Designing a minibinder against a bacterial CENP-V/GFA domain protein

The target is a bacterial protein containing a CENP-V/GFA domain, and the sequence used here may cover just that domain. Its binding site is a patch of hydrophobic side chains on β-strands, bordered by loops and a proline-rich C-terminal tail.

Target sequence: MAGFTGGCLCKAVTYKSNADPLMILNCHCENCRRLTGSVFGTNLFVPENQLQFDGEVTTFRHKADSGNSMTRQFCTKCGTQLFGKSSGRHSVVSVRAGTVDDLNIIKPNMNVFTDSMVPSTPLDPNLPSATKMPPKLPGAN

The starting binder has 67 residues and three helices: DDDDDLDIEERFKRATARLQRLARRALRRSGGSAKNAKELRRKVQIALYYWLMYPMDAEAIFRAFLQ

Predicted structure:
């Protein structure tokens, strides 16, 4: 029984993913902290074509620390941050972990952008970390 | 609109399998210690993250981590 469900605080927006998350990431970048109002943001990434939602969302666009164009969607009525999408070639969408109904599926794979973390944040030393943006590979143009 | 970009879930599985094979090969060259195995598993996860979140070649990323 793959997949999960969730929704915003006021329940005007509800969603279902038919796929399990490909990755679950704790993102410590400044944008995620400011978008969520939390010390870091935890995101579940699923194939875009496997996520459906009902209800009205408002869209905010910005540039991520990666340089990618980001689209953020939140409930128009209560403001709950729900979904994110980057301009990259892979068709995945993020779901804010705190909006998921079954909390038992929220098992992060990694901490990312840890160079930007709040200094007092305890980290699980057993989780892999990516401190910053990926290096530029030789020969890539 | 390209048939080659179907099913990111399958592409993720294939990328994972390829990186795991590379990690097993690298582990054999390094003597097979438990510490090296843990480090290589971490590098696989980081390479998958970069592949998923950016248009980067998963094998090229992983090989860069080995150098």
């Amino acid at each position: 029984m793959a997949g999960f469900t969730g929704g915003c605080l006021c329940k005007a927006v509800t969603y279902k993913s038919n796929a399990d998350p490909l990755m679950i990431l704790n993102c410590h970048c400044e944008n995620c902290r400011r978008l969520t109002g939390s010390v870091f943001g935890t995101n579940l990434f699923v194939p875009e074509n496997q996520l459906q939602f009902d209800g009205e969302v408002t869209t905010f666009r910005h540039k991520a620390d990666s340089g990618n164009s980001m689209t953020r969607q939140f409930c128009t009525k209560c403001g709950t941050q729900l979904f994110g999408k980057s301009s990259g070639r892979h068709s995945v969408v993020s779901v804010r972990a705190g909006t998921v109904d079954d909390l038992n599926i929220i098992k992060p794979n990694m901490n990312v952008f840890t160079d930007s973390m709040v200094p007092s944040t305890p980290l699980d030393p057993n989780l892999p970390s990516a401190t910053k943006m990926p290096p530029k590979l030789p020969g890539a143009n | 609109d390209d048939d080659d970009d179907l099913d990111i879930e399958e592409r993720f599985k294939r990328a994972t399998a390829r990186l795991q094979r590379l990690a097993r090969r690298a582990l054999r060259r390094s003597g097979g210690s438990a510490k090296n195995a843990k480090e290589l598993r971490r590098k696989v996860q980081i390479a998958l993250y970069y592949w998923l979140m950016y248009p980067m070649d998963a094998e090229a990323i992983f090989r860069a981590f080995l150098q």

All structures here are computed, and every effect on binding is estimated from those models rather than measured.

The first trial, F12Y in helix 1, leaves predicted affinity about level. Either ring lies against the target's Leu22 and Met23, and the tyrosine's added hydrogen bond to the Leu22 backbone brings no evident benefit. The starting design remains the incumbent, the best so far, on which each new trial is built.

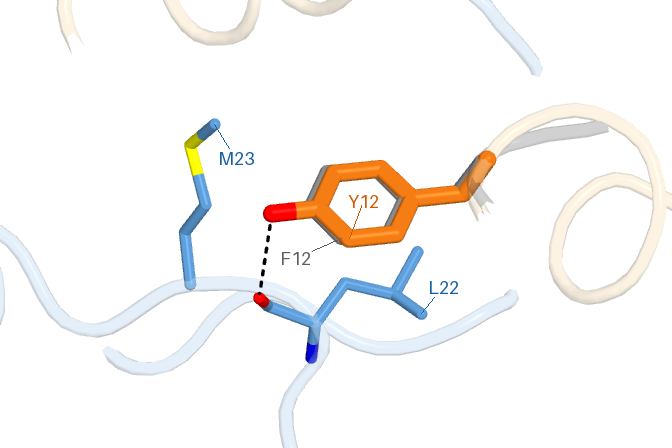
F12Y beside target Leu22 and Met23, with the old side chain gray, the new one orange and target residues blue. These views use one predicted model apiece and draw its polar contacts as dashes; the text follows the consensus of the predictions, so the two can differ.

M53P, near the end of helix 2, is predicted to diminish binding. The position trades the target's Phe45 for Met133, and binder Trp51 loses hold of target His90. Proline lacks a backbone NH and may distort this helical turn, so methionine stays.

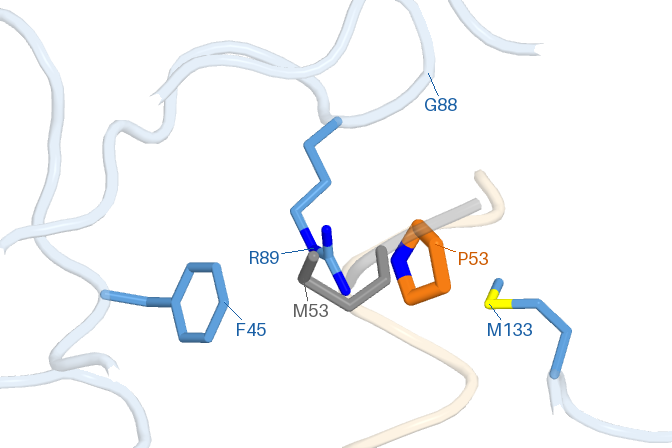
M53P with target Phe45, Arg89 and Met133.

With Y49N in helix 2, predicted affinity is lower. Tyrosine spreads across the target's Met23, Leu25, Met110, Val112 and Ala130, whereas asparagine reaches only Met110. A small polar side chain presumably leaves this hydrophobic floor poorly covered.

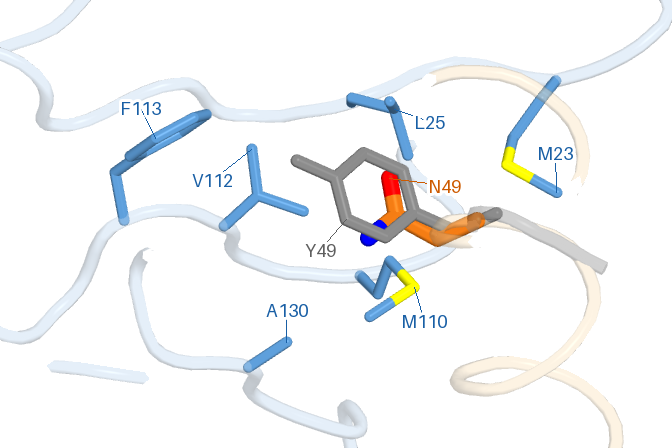
Y49N among target Met23, Leu25, Met110, Val112 and Ala130.

Y54W, at the end of helix 2, makes little difference to predicted binding. Tryptophan keeps the tyrosine's contacts with target Ser66, Met133 and Pro134 and adds Phe113. There seems to be room for the larger ring but no reward, and tyrosine is retained.

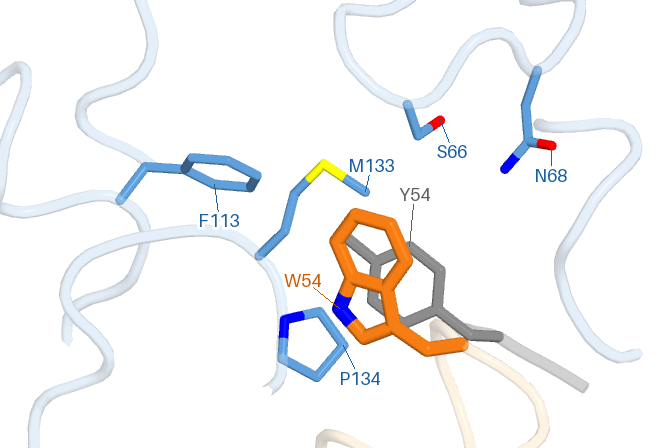
Y54W with target Ser66, Phe113, Met133 and Pro134.

P55Q, in the loop after helix 2, is predicted to boost binding. Proline simply rests on the target's Arg89, while glutamine hydrogen-bonds to that residue's backbone and also meets His90. Binder Leu52 gains a main-chain hydrogen bond with target His90 as well. Supplying a donor, which proline cannot do, probably helps secure this target loop. The mutant becomes the incumbent.

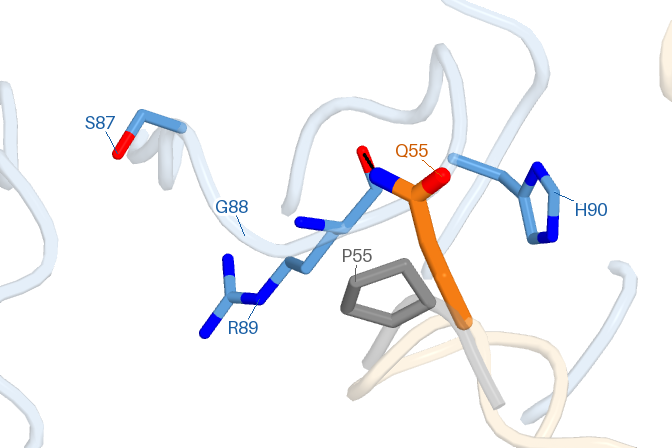
P55Q against the target loop from Ser87 to His90.

Predicted affinity is higher with I8V+R11Q+Q20E+R42K. In helix 1, Val8 keeps the isoleucine's contacts with target Leu22, Pro47 and His90 and adds Val92, Gln11 gives up the arginine's hydrogen bond to His90, and position 20 has no lasting contact either way. In helix 2, Lys42 bonds to the target backbone at Pro125, where arginine used Asn126 and Leu127. No single mutation can take the credit, and all four are carried forward.

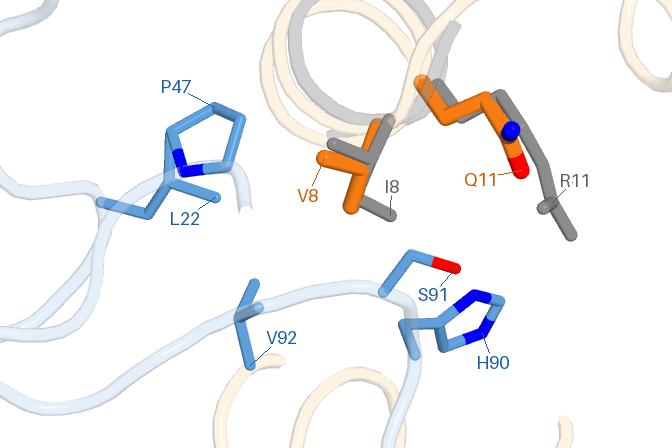
I8V and R11Q with target Leu22, Pro47, His90 and Val92.

I61T in helix 3 is predicted to boost binding and joins the incumbent. Threonine stays on the target's Leu137 but lets go of Pro135. Elsewhere, binder Met56 reaches target Ala140 and binder Trp51 gains a hydrogen bond to target His90. A smaller, more polar residue may let the target's tail settle more favorably.

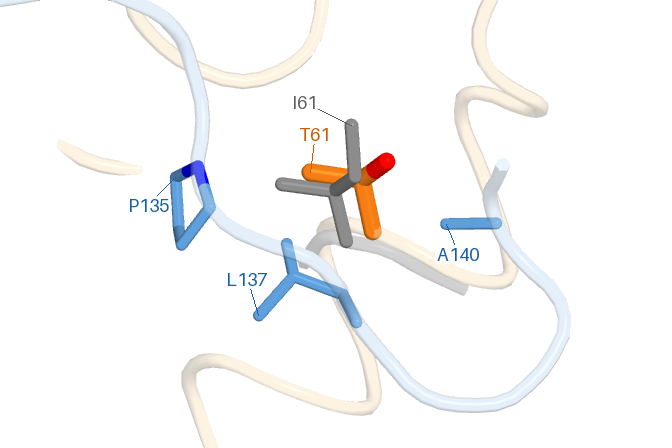
I61T with target Pro135, Leu137 and Ala140.

The combination F12L+K38R+L48V+L52M lowers predicted affinity. In helix 1, Leu12 keeps the target's Leu22 but loses Met23. In helix 2, Arg38 drops the lysine's hydrogen bond to target Asn126, while Val48 sits more firmly on target Met23 and Met52 adds target Leu22. The losses seem to outweigh the gains, though the individual effects cannot be separated, and none of the mutations is kept.

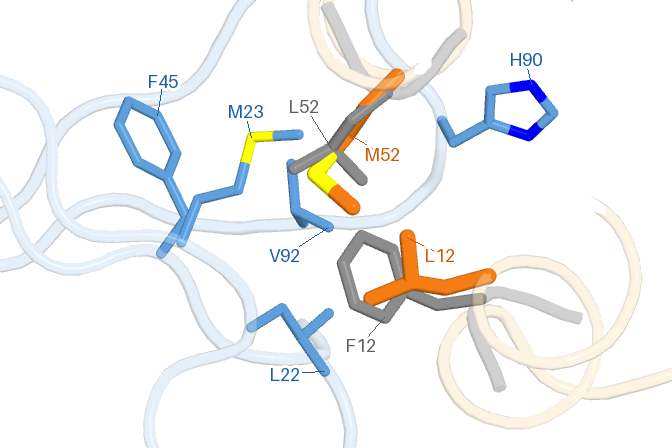
L52M and F12L with target Leu22, Met23, His90 and Val92.

E9R in helix 1 is predicted to diminish binding. Glutamate lies against the target's Leu22, whereas arginine turns toward Ala19. Farther off, binder Met56 and Asp57 lose target Ala140. The local contacts do not show how reversing the charge would cause that.

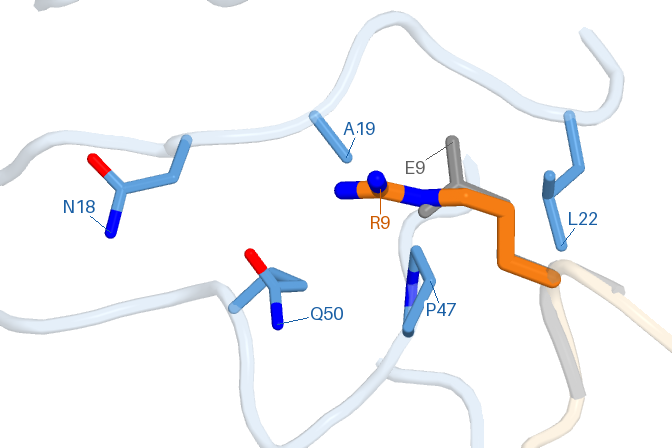
E9R near target Ala19, Leu22 and Pro47.

With T61V in helix 3, predicted affinity is lower. Valine touches the target's Leu137 just as threonine does, but the binder loop's hold on target Ala140 loosens. The two side chains are nearly the same size, and isoleucine also fares worse than threonine, so the hydroxyl appears to matter, although no target hydrogen bond to it is seen.

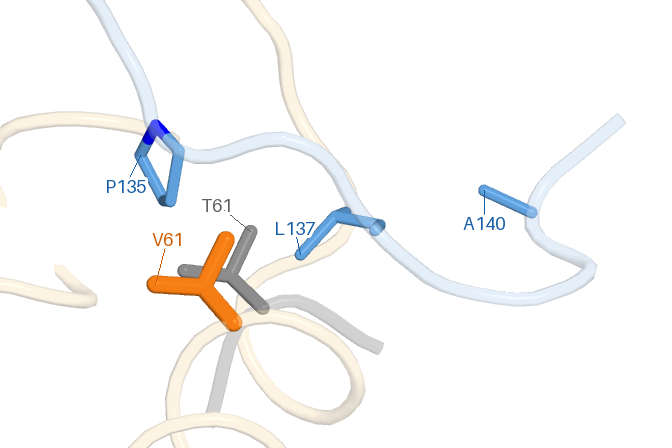
T61V beside target Pro135, Leu137 and Ala140.

The loop mutation M56L is predicted to diminish binding. Methionine stretches along the target's Pro134, Leu137, Ala140 and Asn141, while leucine retains only Pro134. Binder Asp57 and Ala60 lose tail contacts too. The reach of a flexible, unbranched side chain probably suits this extended segment.

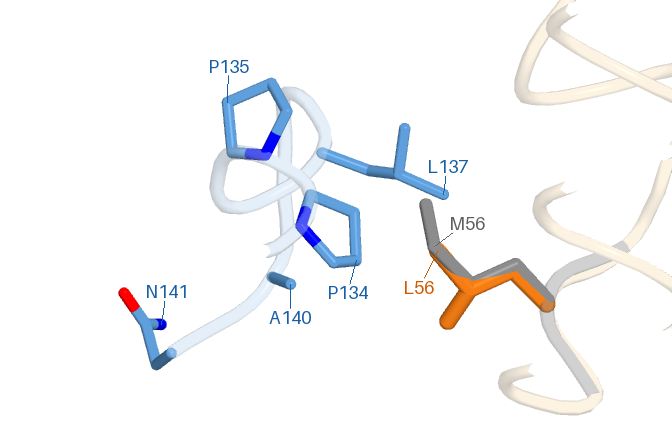
M56L with target Pro134, Leu137, Ala140 and Asn141.

K38Q in helix 2 leaves predicted binding essentially unchanged. Glutamine packs less against the target's Asn126 but preserves the hydrogen bond, suggesting that a positive charge is dispensable here. The incumbent keeps its lysine.

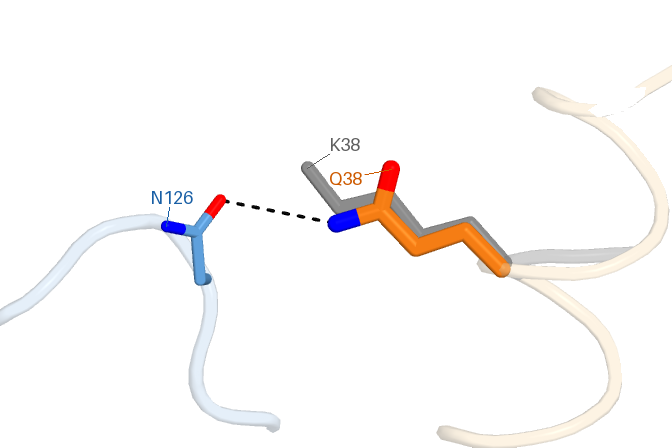
K38Q next to target Asn126.

Predicted affinity falls with L48F, also in helix 2. Leucine only grazes the target's Met23 and phenylalanine engages it properly, but binder Val8 and Glu9 both lose target Leu22. The bulky ring may win its own contact by nudging helix 1 out of place.

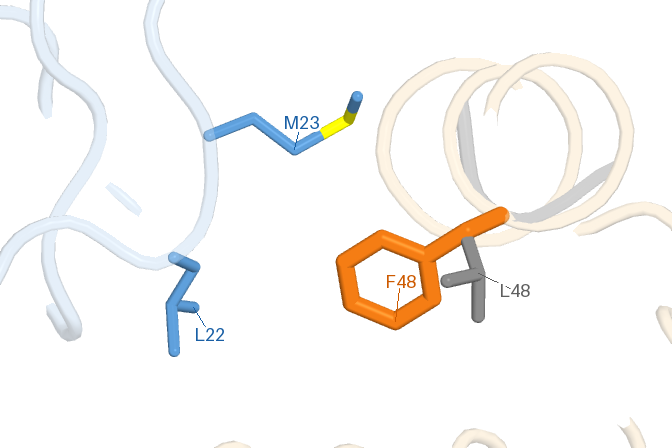
L48F with target Leu22 and Met23.

Q55G in the loop is predicted to diminish binding. The glutamine's hydrogen bonds to the backbone of target Gly88 and Arg89 vanish, as does the main-chain bond between binder Leu52 and target His90. Since rigid proline and flexible glycine both fall short, the advantage likely lies in the glutamine side chain itself.

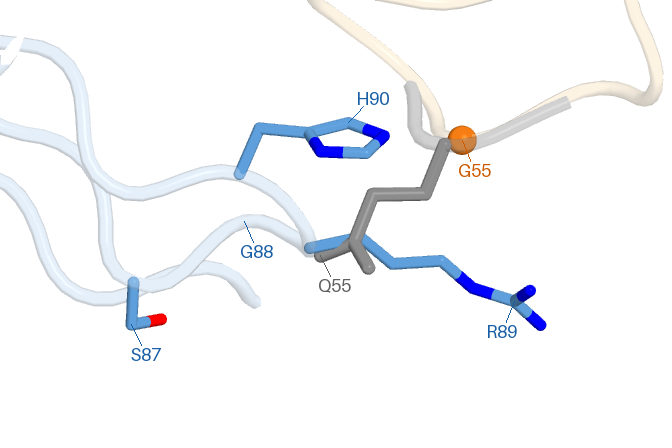
Q55G beside target Gly88, Arg89 and His90.

For A60L in helix 3, predicted affinity is lower. Alanine fits against the target's Gly139 and Ala140. Leucine keeps only Ala140, and binder Met56 loses its own contact with that residue. A small side chain apparently lets the tail lie close.

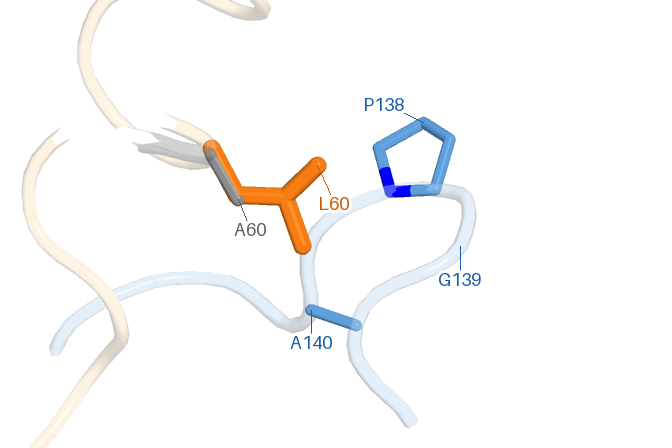
A60L with target Pro138, Gly139 and Ala140.

D57Q, in the loop before helix 3, is predicted to diminish binding. Aspartate nestles against the target's Ala140 and shares a main-chain hydrogen bond with it, whereas glutamine makes no persistent target contact. Because that bond comes from the backbone, aspartate may act by shaping the binder's loop.

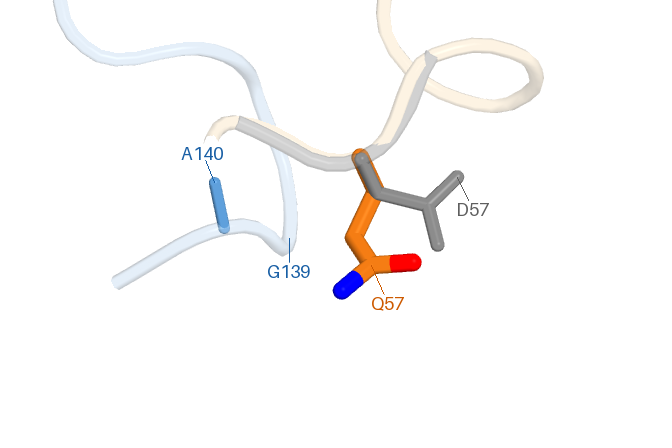
D57Q near target Gly139 and Ala140.

E9I in helix 1 gives lower predicted affinity. The side chain shifts from the target's Leu22 to Pro47, and binder Gln45 and Trp51 lose their hydrogen bonds to target Asn109 and His90, respectively. Isoleucine and arginine both leave Leu22, which hints that glutamate helps seat this helix.

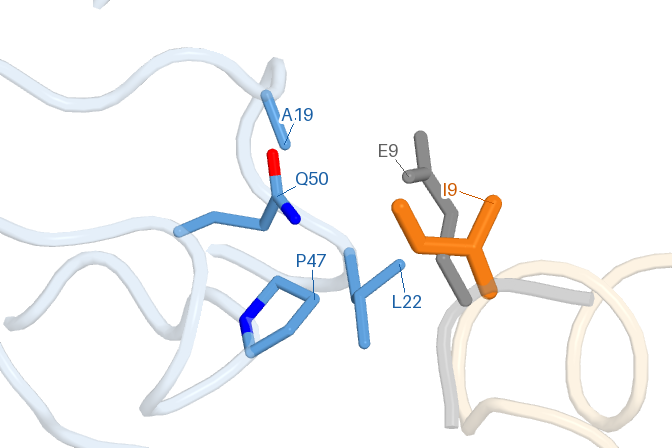
E9I with target Ala19, Leu22 and Pro47.

F12W+Y50L+Y54M+T61M, spread over all three helices, is predicted to diminish binding sharply. Trp12 still meets the target's Leu22 and Met23, Leu50 its Pro134 and Pro135, and Met61 its Leu137. Met54 keeps target Pro134 but loses Met133. Elsewhere, binder Val8 and Glu9 slip off target Leu22, and binder Met56 off target Leu137. Aromatic rings pack well against prolines, so removing both tyrosines may be costly, as may losing the threonine, but the contacts only partly explain so large a drop.

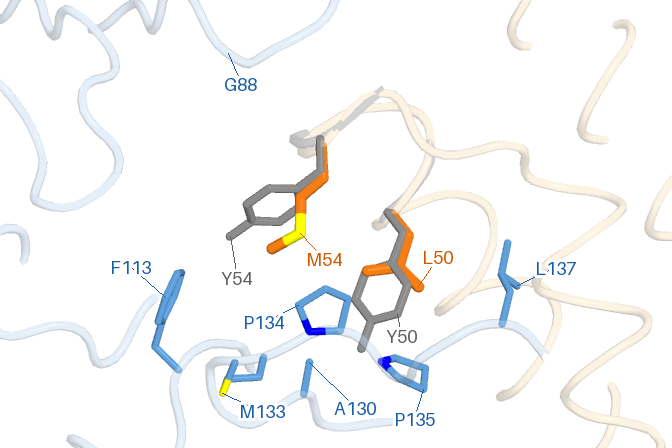
Y54M and Y50L with target Met133, Pro134 and Pro135.

The best design overall is the starting binder with I8V+R11Q+Q20E+R42K+P55Q+I61T. Its predicted affinity is far higher than at the start, and its interface is modelled with confidence.

Final sequence: DDDDDLDVEEQFKRATARLERLARRALRRSGGSAKNAKELRKKVQIALYYWLMYQMDAEATFRAFLQ

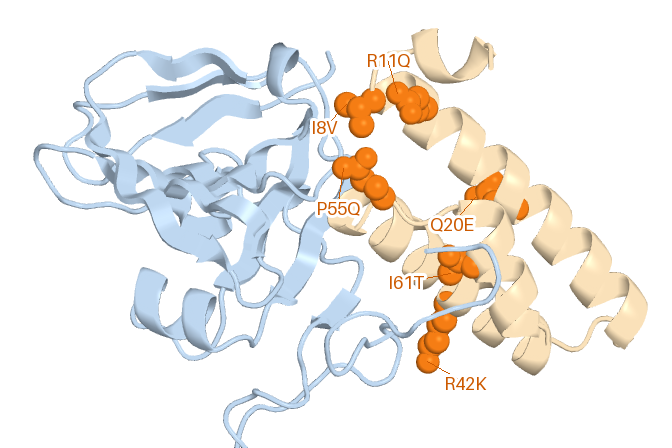
The whole final complex, with the target pale blue, the binder pale orange and side chains that differ from the start as orange spheres.

The predictions favor a binder that covers the target's hydrophobic strands with large nonpolar or aromatic side chains. Binder Tyr49 is central, supported by Ile46, Leu52 and Met53, with Val8 and Phe12 alongside. At the rim they favor hydrogen-bond donors, above all binder Gln55 against the backbone of target Gly88 and Arg89. Binder Lys42 reaches the backbone of target Pro125, and either lysine or glutamine at binder position 38 serves for target Asn126.

For the target's tail, the favored binder offers aromatic rings at 50 and 54, a long flexible methionine at 56, aspartate at 57, a small alanine at 60 and a polar threonine at 61. The models argue against proline at binder position 53, cutting back the side chains at 49, 55 or 56, adding bulk at 48 or 60, making 61 purely hydrophobic, and swapping Glu9 for arginine or isoleucine. An added contact, as at 12, 48 or 54, does not by itself raise predicted affinity, so each mutation is best judged across the whole interface.